The target is a DUF3088 domain-containing protein from Pseudodesulfovibrio, and the sequence shown may be a single domain of it. Its binding site spans strands and a neighboring helix, with hydrophobic side chains bordered by charged ones.

Target sequence: MKDILFLLRGDFTKDTIGPFYCPDCIALEGILSYFPELREKINVVYVDYDQPRKALVDVLGEENQSCPALVLANPAQAGGLGITVKKSQFRSFLDDQKDILHYLHQIHGTSRAAS

The binder is a nanobody, numbered sequentially along its chain rather than by an antibody scheme.

Starting sequence: QVQLQQSGGGLVQAGGSLRLSCAASGRLSSLHVIGWFRQAPGKEREFVGGISFILEEITYADSVRGRFTISRDDAKATVYLQMNSLKPEDTAVYYCATPRDGSFKIREGGDYIWGQGTQVTVSS

Computed backbone of the complex, before any changes:
């Protein structure tokens, strides 16, 4: 089983105002653009802005619908990385964009952000 | 919008086997899940089994467990329903379906894109 990276599909409206993109998700899109082979290592799933975000609900429950989110196939791989692993009733996940980027760097060898 | 094209089906004696096919117009992984349903005359459409491509899970209704098998061919973008040990009560129009709303699971009352249906008739 692969990790699942949930991203908001770009160009959405919010309370009939827009268009917008998700700023936290755009960093992940940038990494996917630089490291396209990553799409073969993890499942990248796009969801629309409006809730309920059915795919997220199916995996993480109604209370955990934020994007970006990385659902961990093997939570032990996140151990010792200094990132916050959250738990739903069924799955462990990361919901902080910086934690997700750090995880991808450590586990899949993507570049890290310049400080 | 994805399209689901079904094939297979027909008339078979009780105890026989048939294989149904459901070919998607795009990659199977892009659909997240495909479900099989059936509807006998005068009855409501009922769930038969489903395959989640992202969660890597296959589920079956109790009435068909052990007799029906779902498989996939990614190169052909096709899901199969292998039906063995067929009984007259398996007679129905069989449909494959995928959720319109991006769900990873098949649910009662969901909004689906449906295949065109395939008649299966099992004679005694």

All structures and outcomes here come from model predictions, not from experiments. At the start, the binder's CDR2 rests on target M1, I4 and N43, while its CDR3 reaches target F6, V45 and the helix bearing K54, A55, D58 and V59. Mutations always refer to the binder, and each variant is built on and compared with the current lead, the best design so far.

## S103G

What happens when CDR3 residue S103, which only grazes target K54 and D58, becomes glycine?

S103G is predicted to strengthen binding and becomes the current lead. G103 lies lightly against target K54, A55 and D58, while binder F104 stops packing against D58. Glycine may let the loop turn more easily beside the helix.

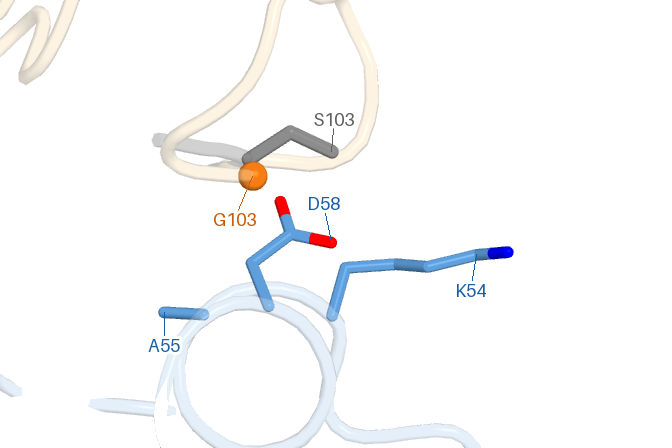
S103G beside target K54, A55 and D58, with the old side chain gray, the new one orange and target residues blue. Throughout, dashed lines are the polar contacts of just the one model drawn; the discussion ignores those that don't recur across predictions.

## G102S

Next door, G102 just brushes target A55. How does serine fare there?

G102S underperforms in silico. The faint contact is unchanged, and binder E56 gains a hydrogen bond to the backbone of target M1. These contacts do not explain the loss.

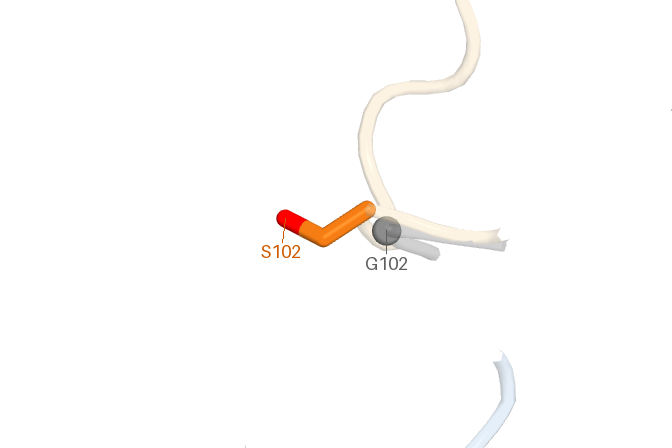
G102S, with no target residue close enough to be drawn.

## G102F

What if the same glycine, at the fringe of target A55, becomes phenylalanine?

G102F is a poorer predicted binder, and the ring gets no more than the same light touch on A55. Since a small polar side chain and a large aromatic one both lose, the loop may depend on glycine's backbone freedom.

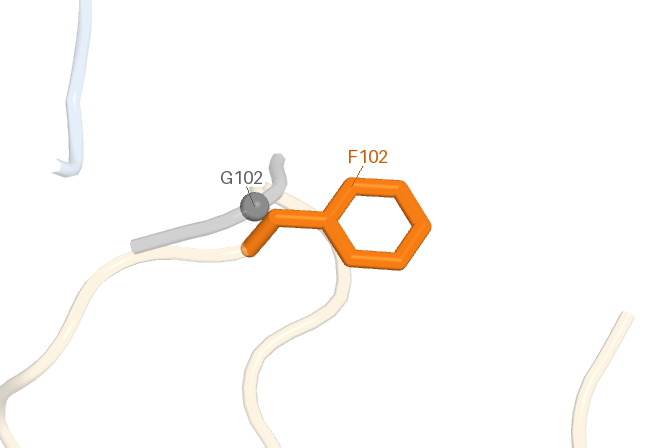
G102F, with no target residue near enough to show.

## I54S

In CDR2, I54 packs against target I4 and N43. What does serine do in its place?

I54S is predicted to weaken binding sharply, and the binder has no reliable modelled pose. Serine is probably too small and polar to cover this strand surface.

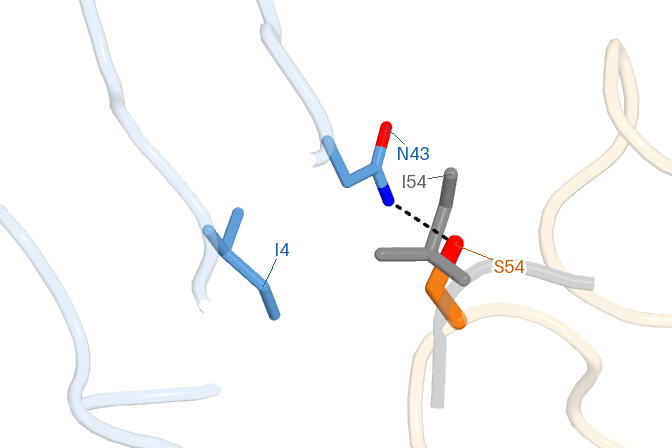
I54S near target I4 and N43.

## F104L

CDR3 residue F104 nestles against target F6, V45, A55 and V59, and makes a backbone hydrogen bond to D58. How does leucine compare?

F104L outperforms in silico and is carried forward. L104 retains the hydrogen bond and the packing with F6 and A55. Binder I54 now reaches target V45 and binder E56 packs on target M1, although a salt bridge from binder E57 to target R91 is lost. The smaller side chain may let both loops settle together, despite touching less itself.

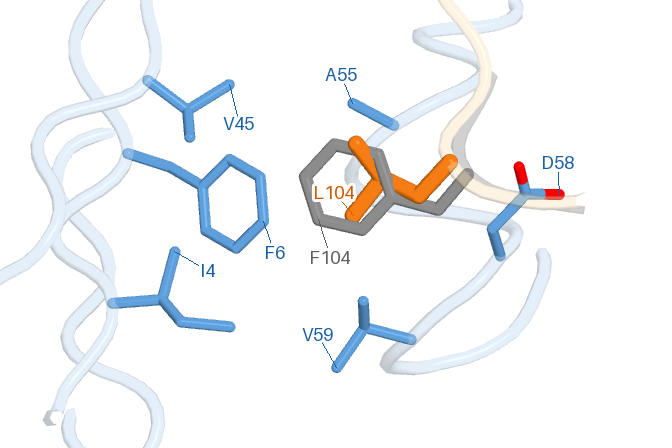
F104L among target I4, F6, V45, A55, D58 and V59.

## L104I/R107V

L104 sits on target F6 and A55, while CDR3 residue R107 forms a salt bridge with target D58 near the like-charged K54. What follows from L104I/R107V?

The pair is computed to be unfavorable. I104 keeps the backbone hydrogen bond but shifts onto target D58 and V59, and V107 makes no lasting contact. Losing either the F6 packing or the salt bridge could be responsible.

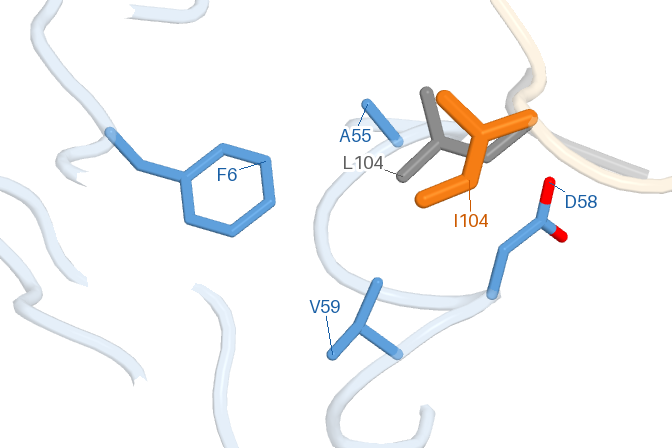
L104I with target F6, A55, D58 and V59.

## G103D

G103 skims target K54, A55 and D58. What does aspartate bring here?

G103D is predicted to weaken binding. It places a negative charge near target D58, and binder L104 and K105 lose their backbone hydrogen bonds to that residue. Repulsion and the loss of glycine's flexibility probably outweigh a salt bridge gained between binder D101 and target K54.

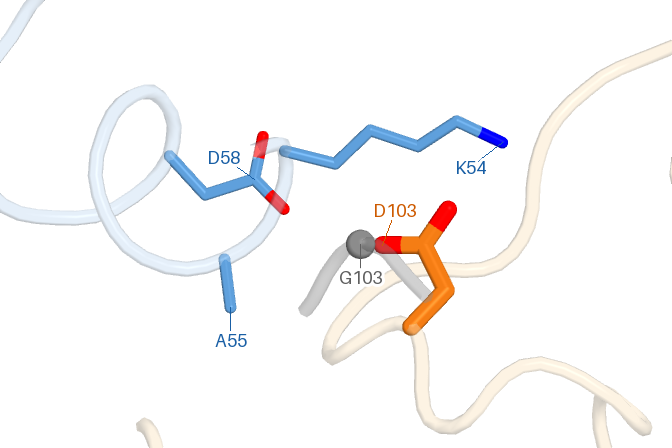
G103D beside target K54, A55 and D58.

## I54Q

Binder I54 now covers target I4, N43 and V45, with a backbone hydrogen bond to N43. How does glutamine fare?

I54Q is a far poorer predicted binder. Q54 preserves the hydrogen bond and the packing with N43 and V45, but leaves I4. Together with the serine result, this suggests that hydrophobic cover of target I4 matters greatly.

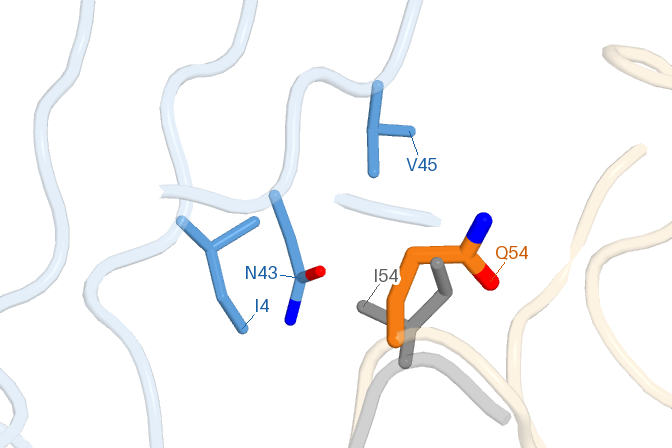
I54Q against target I4, N43 and V45.

## L104I

What does isoleucine alone do in place of L104, which contacts target F6 and A55 and hydrogen bonds to D58?

L104I underperforms in silico. I104 holds the hydrogen bond and packs against A55, D58 and V59, but misses F6, and binder E56 comes off target M1. Branching nearer the backbone seems to suit this pocket less well. This mutation could also account for the earlier paired loss, so the effect of R107V remains unknown.

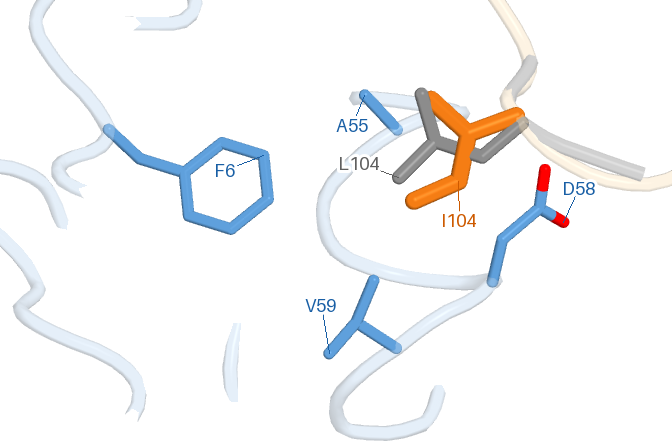
L104I near target F6, A55, D58 and V59.

## G102Y/G103F

G102 and G103 make only glancing contact with the target helix around A55. What if both become aromatic?

G102Y/G103F is computed to be strongly unfavorable, with no dependable pose. Two rings may crowd or stiffen the turn, though their shares cannot be separated.

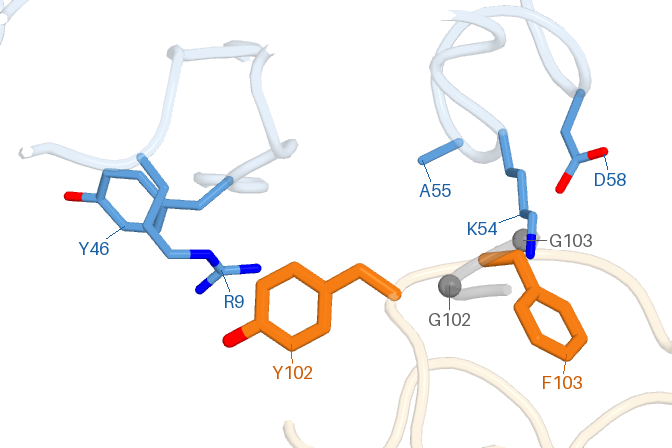
G102Y/G103F with target R9, Y46, K54, A55 and D58.

## E56N

CDR2 residue E56 leans on target M1. What changes with the shorter, neutral asparagine?

E56N leaves predicted binding about the same, and the current lead stays. N56 has no steady contact with the target, so neither the charge nor the M1 contact appears essential.

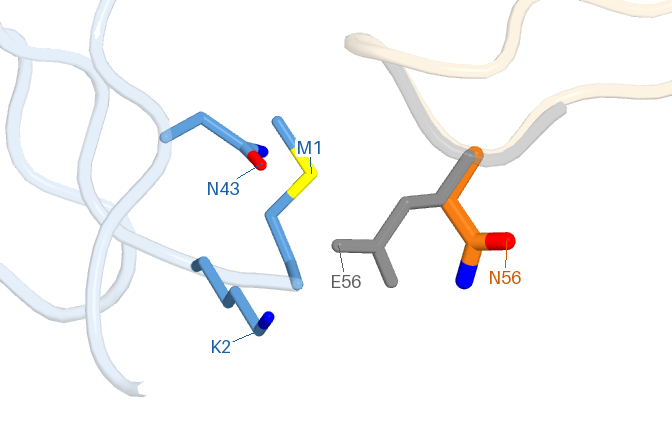
E56N near target M1, K2 and N43.

## L55G

Binder L55, in CDR2, only brushes target I4, V59 and R91. What happens when it becomes glycine?

L55G is predicted to weaken binding severely, leaving no trustworthy pose. Such light contacts hardly explain this. Leucine may support the shape of CDR2 or shelter the edge of the hydrophobic patch.

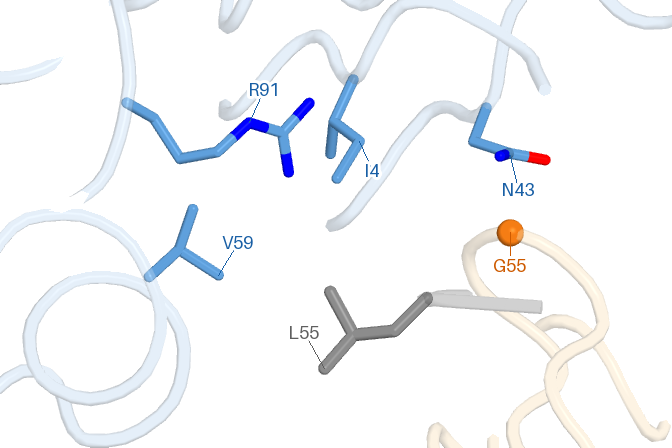
L55G near target I4, N43, V59 and R91.

## L104E/K105W

L104 packs against target F6 and A55, and its neighbor K105 both rests on and hydrogen bonds to target D58. How does L104E/K105W fare?

This variant underperforms badly in silico and cannot be placed with confidence. Glutamate would bring charge into a hydrophobic pocket, and tryptophan would replace a positive side chain beside D58 with a bulky ring. Either could be to blame.

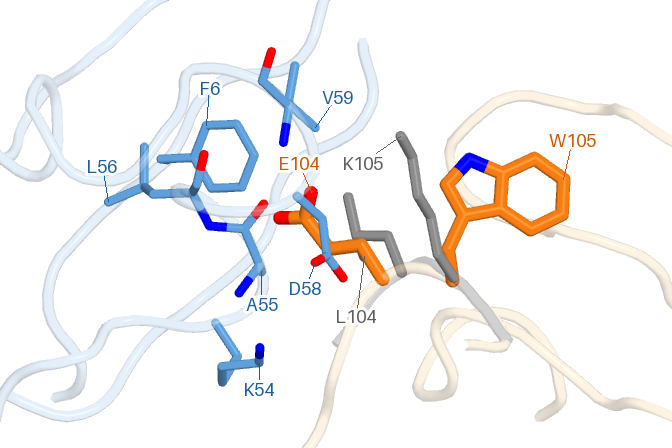
L104E/K105W laid onto the earlier design's pose, with target F6, K54, A55, L56, D58 and V59.

## E56I

What if E56, lying against target M1, becomes hydrophobic isoleucine?

E56I is computed to be roughly neutral and is not kept. I56 still packs against M1, which suggests a tolerant position at the rim of the site.

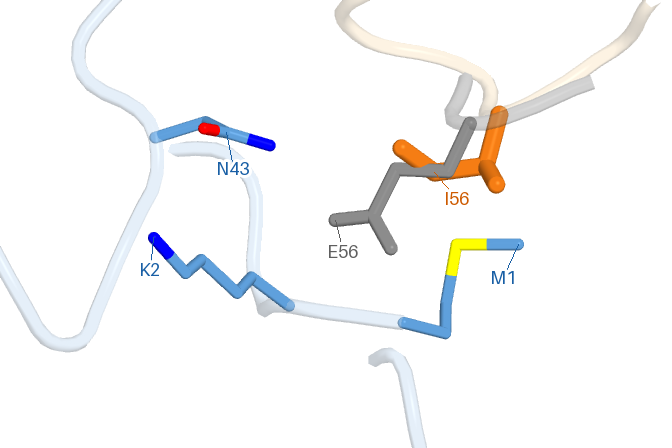
E56I beside target M1, K2 and N43.

## R107K

R107 pairs with target D58 and lies close to target K54. What difference does lysine make?

R107K performs about equally in silico, so arginine stays. K107 reproduces both the salt bridge and the like-charge approach to K54, so either positive side chain seems to serve.

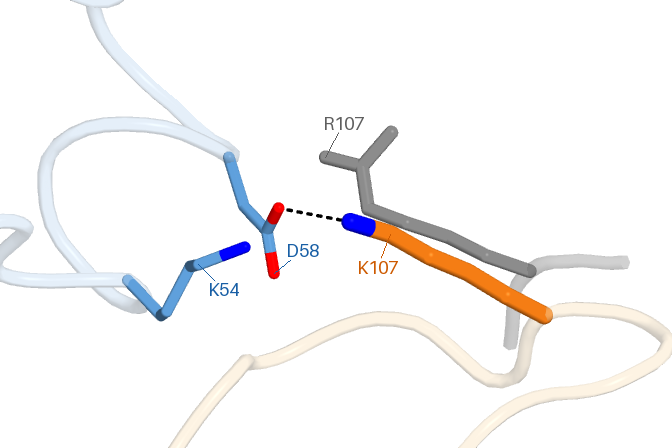
R107K with target K54 and D58.

## L55I

How does isoleucine compare with binder L55, which lightly touches target I4, V59 and R91?

L55I is a comparable predicted binder, and the current lead is unchanged. I55 grazes only V59, hinting that hydrophobic bulk counts for more here than the exact contacts.

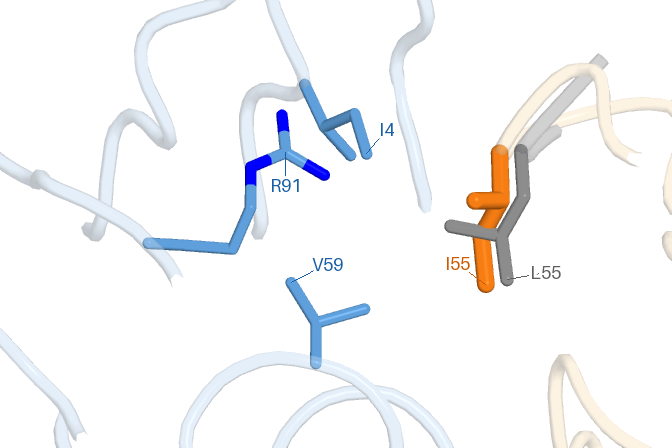
L55I near target I4, V59 and R91.

## D101Y

CDR3 residue D101 rests against target K54. What does tyrosine do there?

D101Y is predicted to weaken binding. Y101 scarcely reaches K54, so the ring apparently fails to make up for the close fit and opposite charge of aspartate.

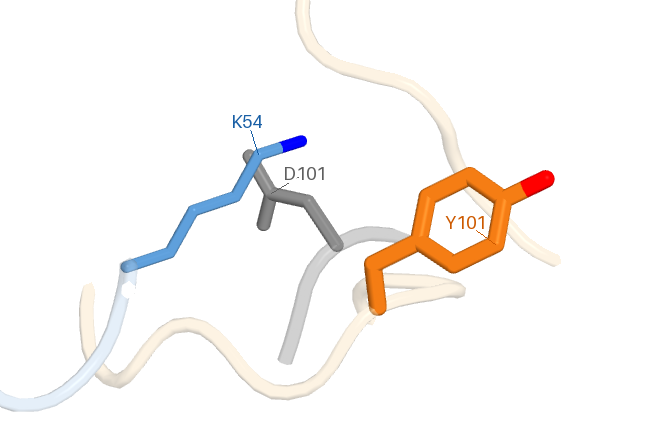
D101Y beside target K54.

## L55A

What if binder L55, at the edge of target I4, V59 and R91, is trimmed to alanine?

L55A is a much poorer predicted binder. The alanine just brushes target M1, and binder E56 loses its packing there. With glycine also failing and isoleucine tolerated, this position appears to need a sizable hydrophobic side chain.

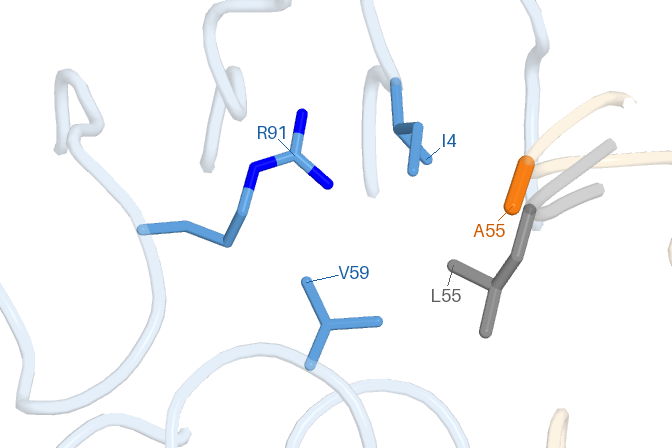
L55A with target I4, V59 and R91.

## S30P/E56L

S30, in CDR1, has no steady target contact, while E56 lies on target M1. What comes of S30P/E56L?

The pair is computed to be favorable and becomes the current lead. P30 remains off the target and L56 packs against M1. Elsewhere, binder R27 gains a salt bridge with target D48 and packs against target R9 despite their like charges. Proline may shape CDR1 so that R27 can reach, but neither mutation is tested alone, so neither can take the credit.

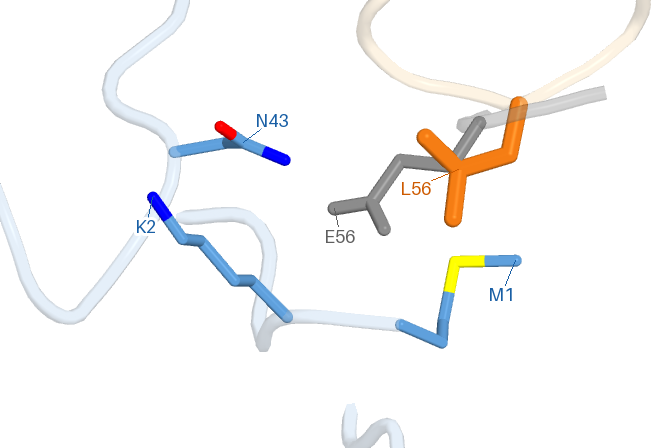
E56L near target M1, K2 and N43.

## The resulting design

The best design overall carries S30P/E56L/S103G/F104L. It is a far better predicted binder than the starting nanobody, and its interface is modelled with confidence.

Final sequence: QVQLQQSGGGLVQAGGSLRLSCAASGRLSPLHVIGWFRQAPGKEREFVGGISFILLEITYADSVRGRFTISRDDAKATVYLQMNSLKPEDTAVYYCATPRDGGLKIREGGDYIWGQGTQVTVSS

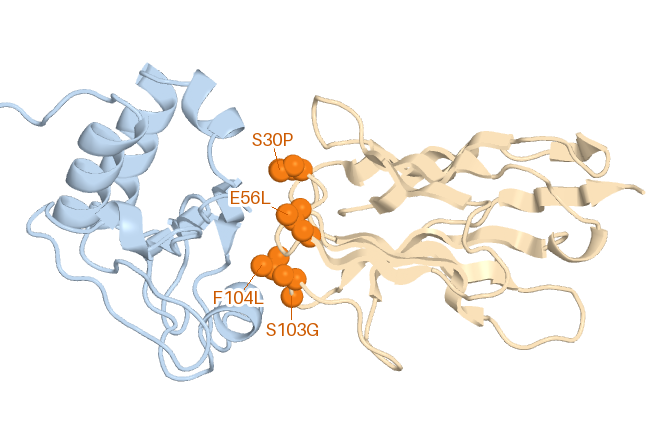
The final complex, with the target pale blue, the binder pale orange and side chains that differ from the start as orange spheres.

## What does this target want from a binder?

The predictions favor a hydrophobic center built from CDR2 and CDR3. Binder position 54 does best with isoleucine over target I4, N43 and V45, and position 55 needs the bulk of leucine or isoleucine. At position 104, leucine against target F6 and A55 is preferred to phenylalanine or isoleucine.

Along the target helix, they favor glycines at binder positions 102 and 103, aspartate at 101 facing target K54, and retaining K105 and a positive side chain at 107 beside target D58. Binder position 56 tolerates varied chemistry. Leucine there is favored in combination with P30, in a design where binder R27 reaches target D48.

The changes predicted to hurt, and so to avoid, are polar residues at binder position 54, small ones at 55, side chains on the glycine turn, especially an acid near target D58, and the L104E/K105W pair.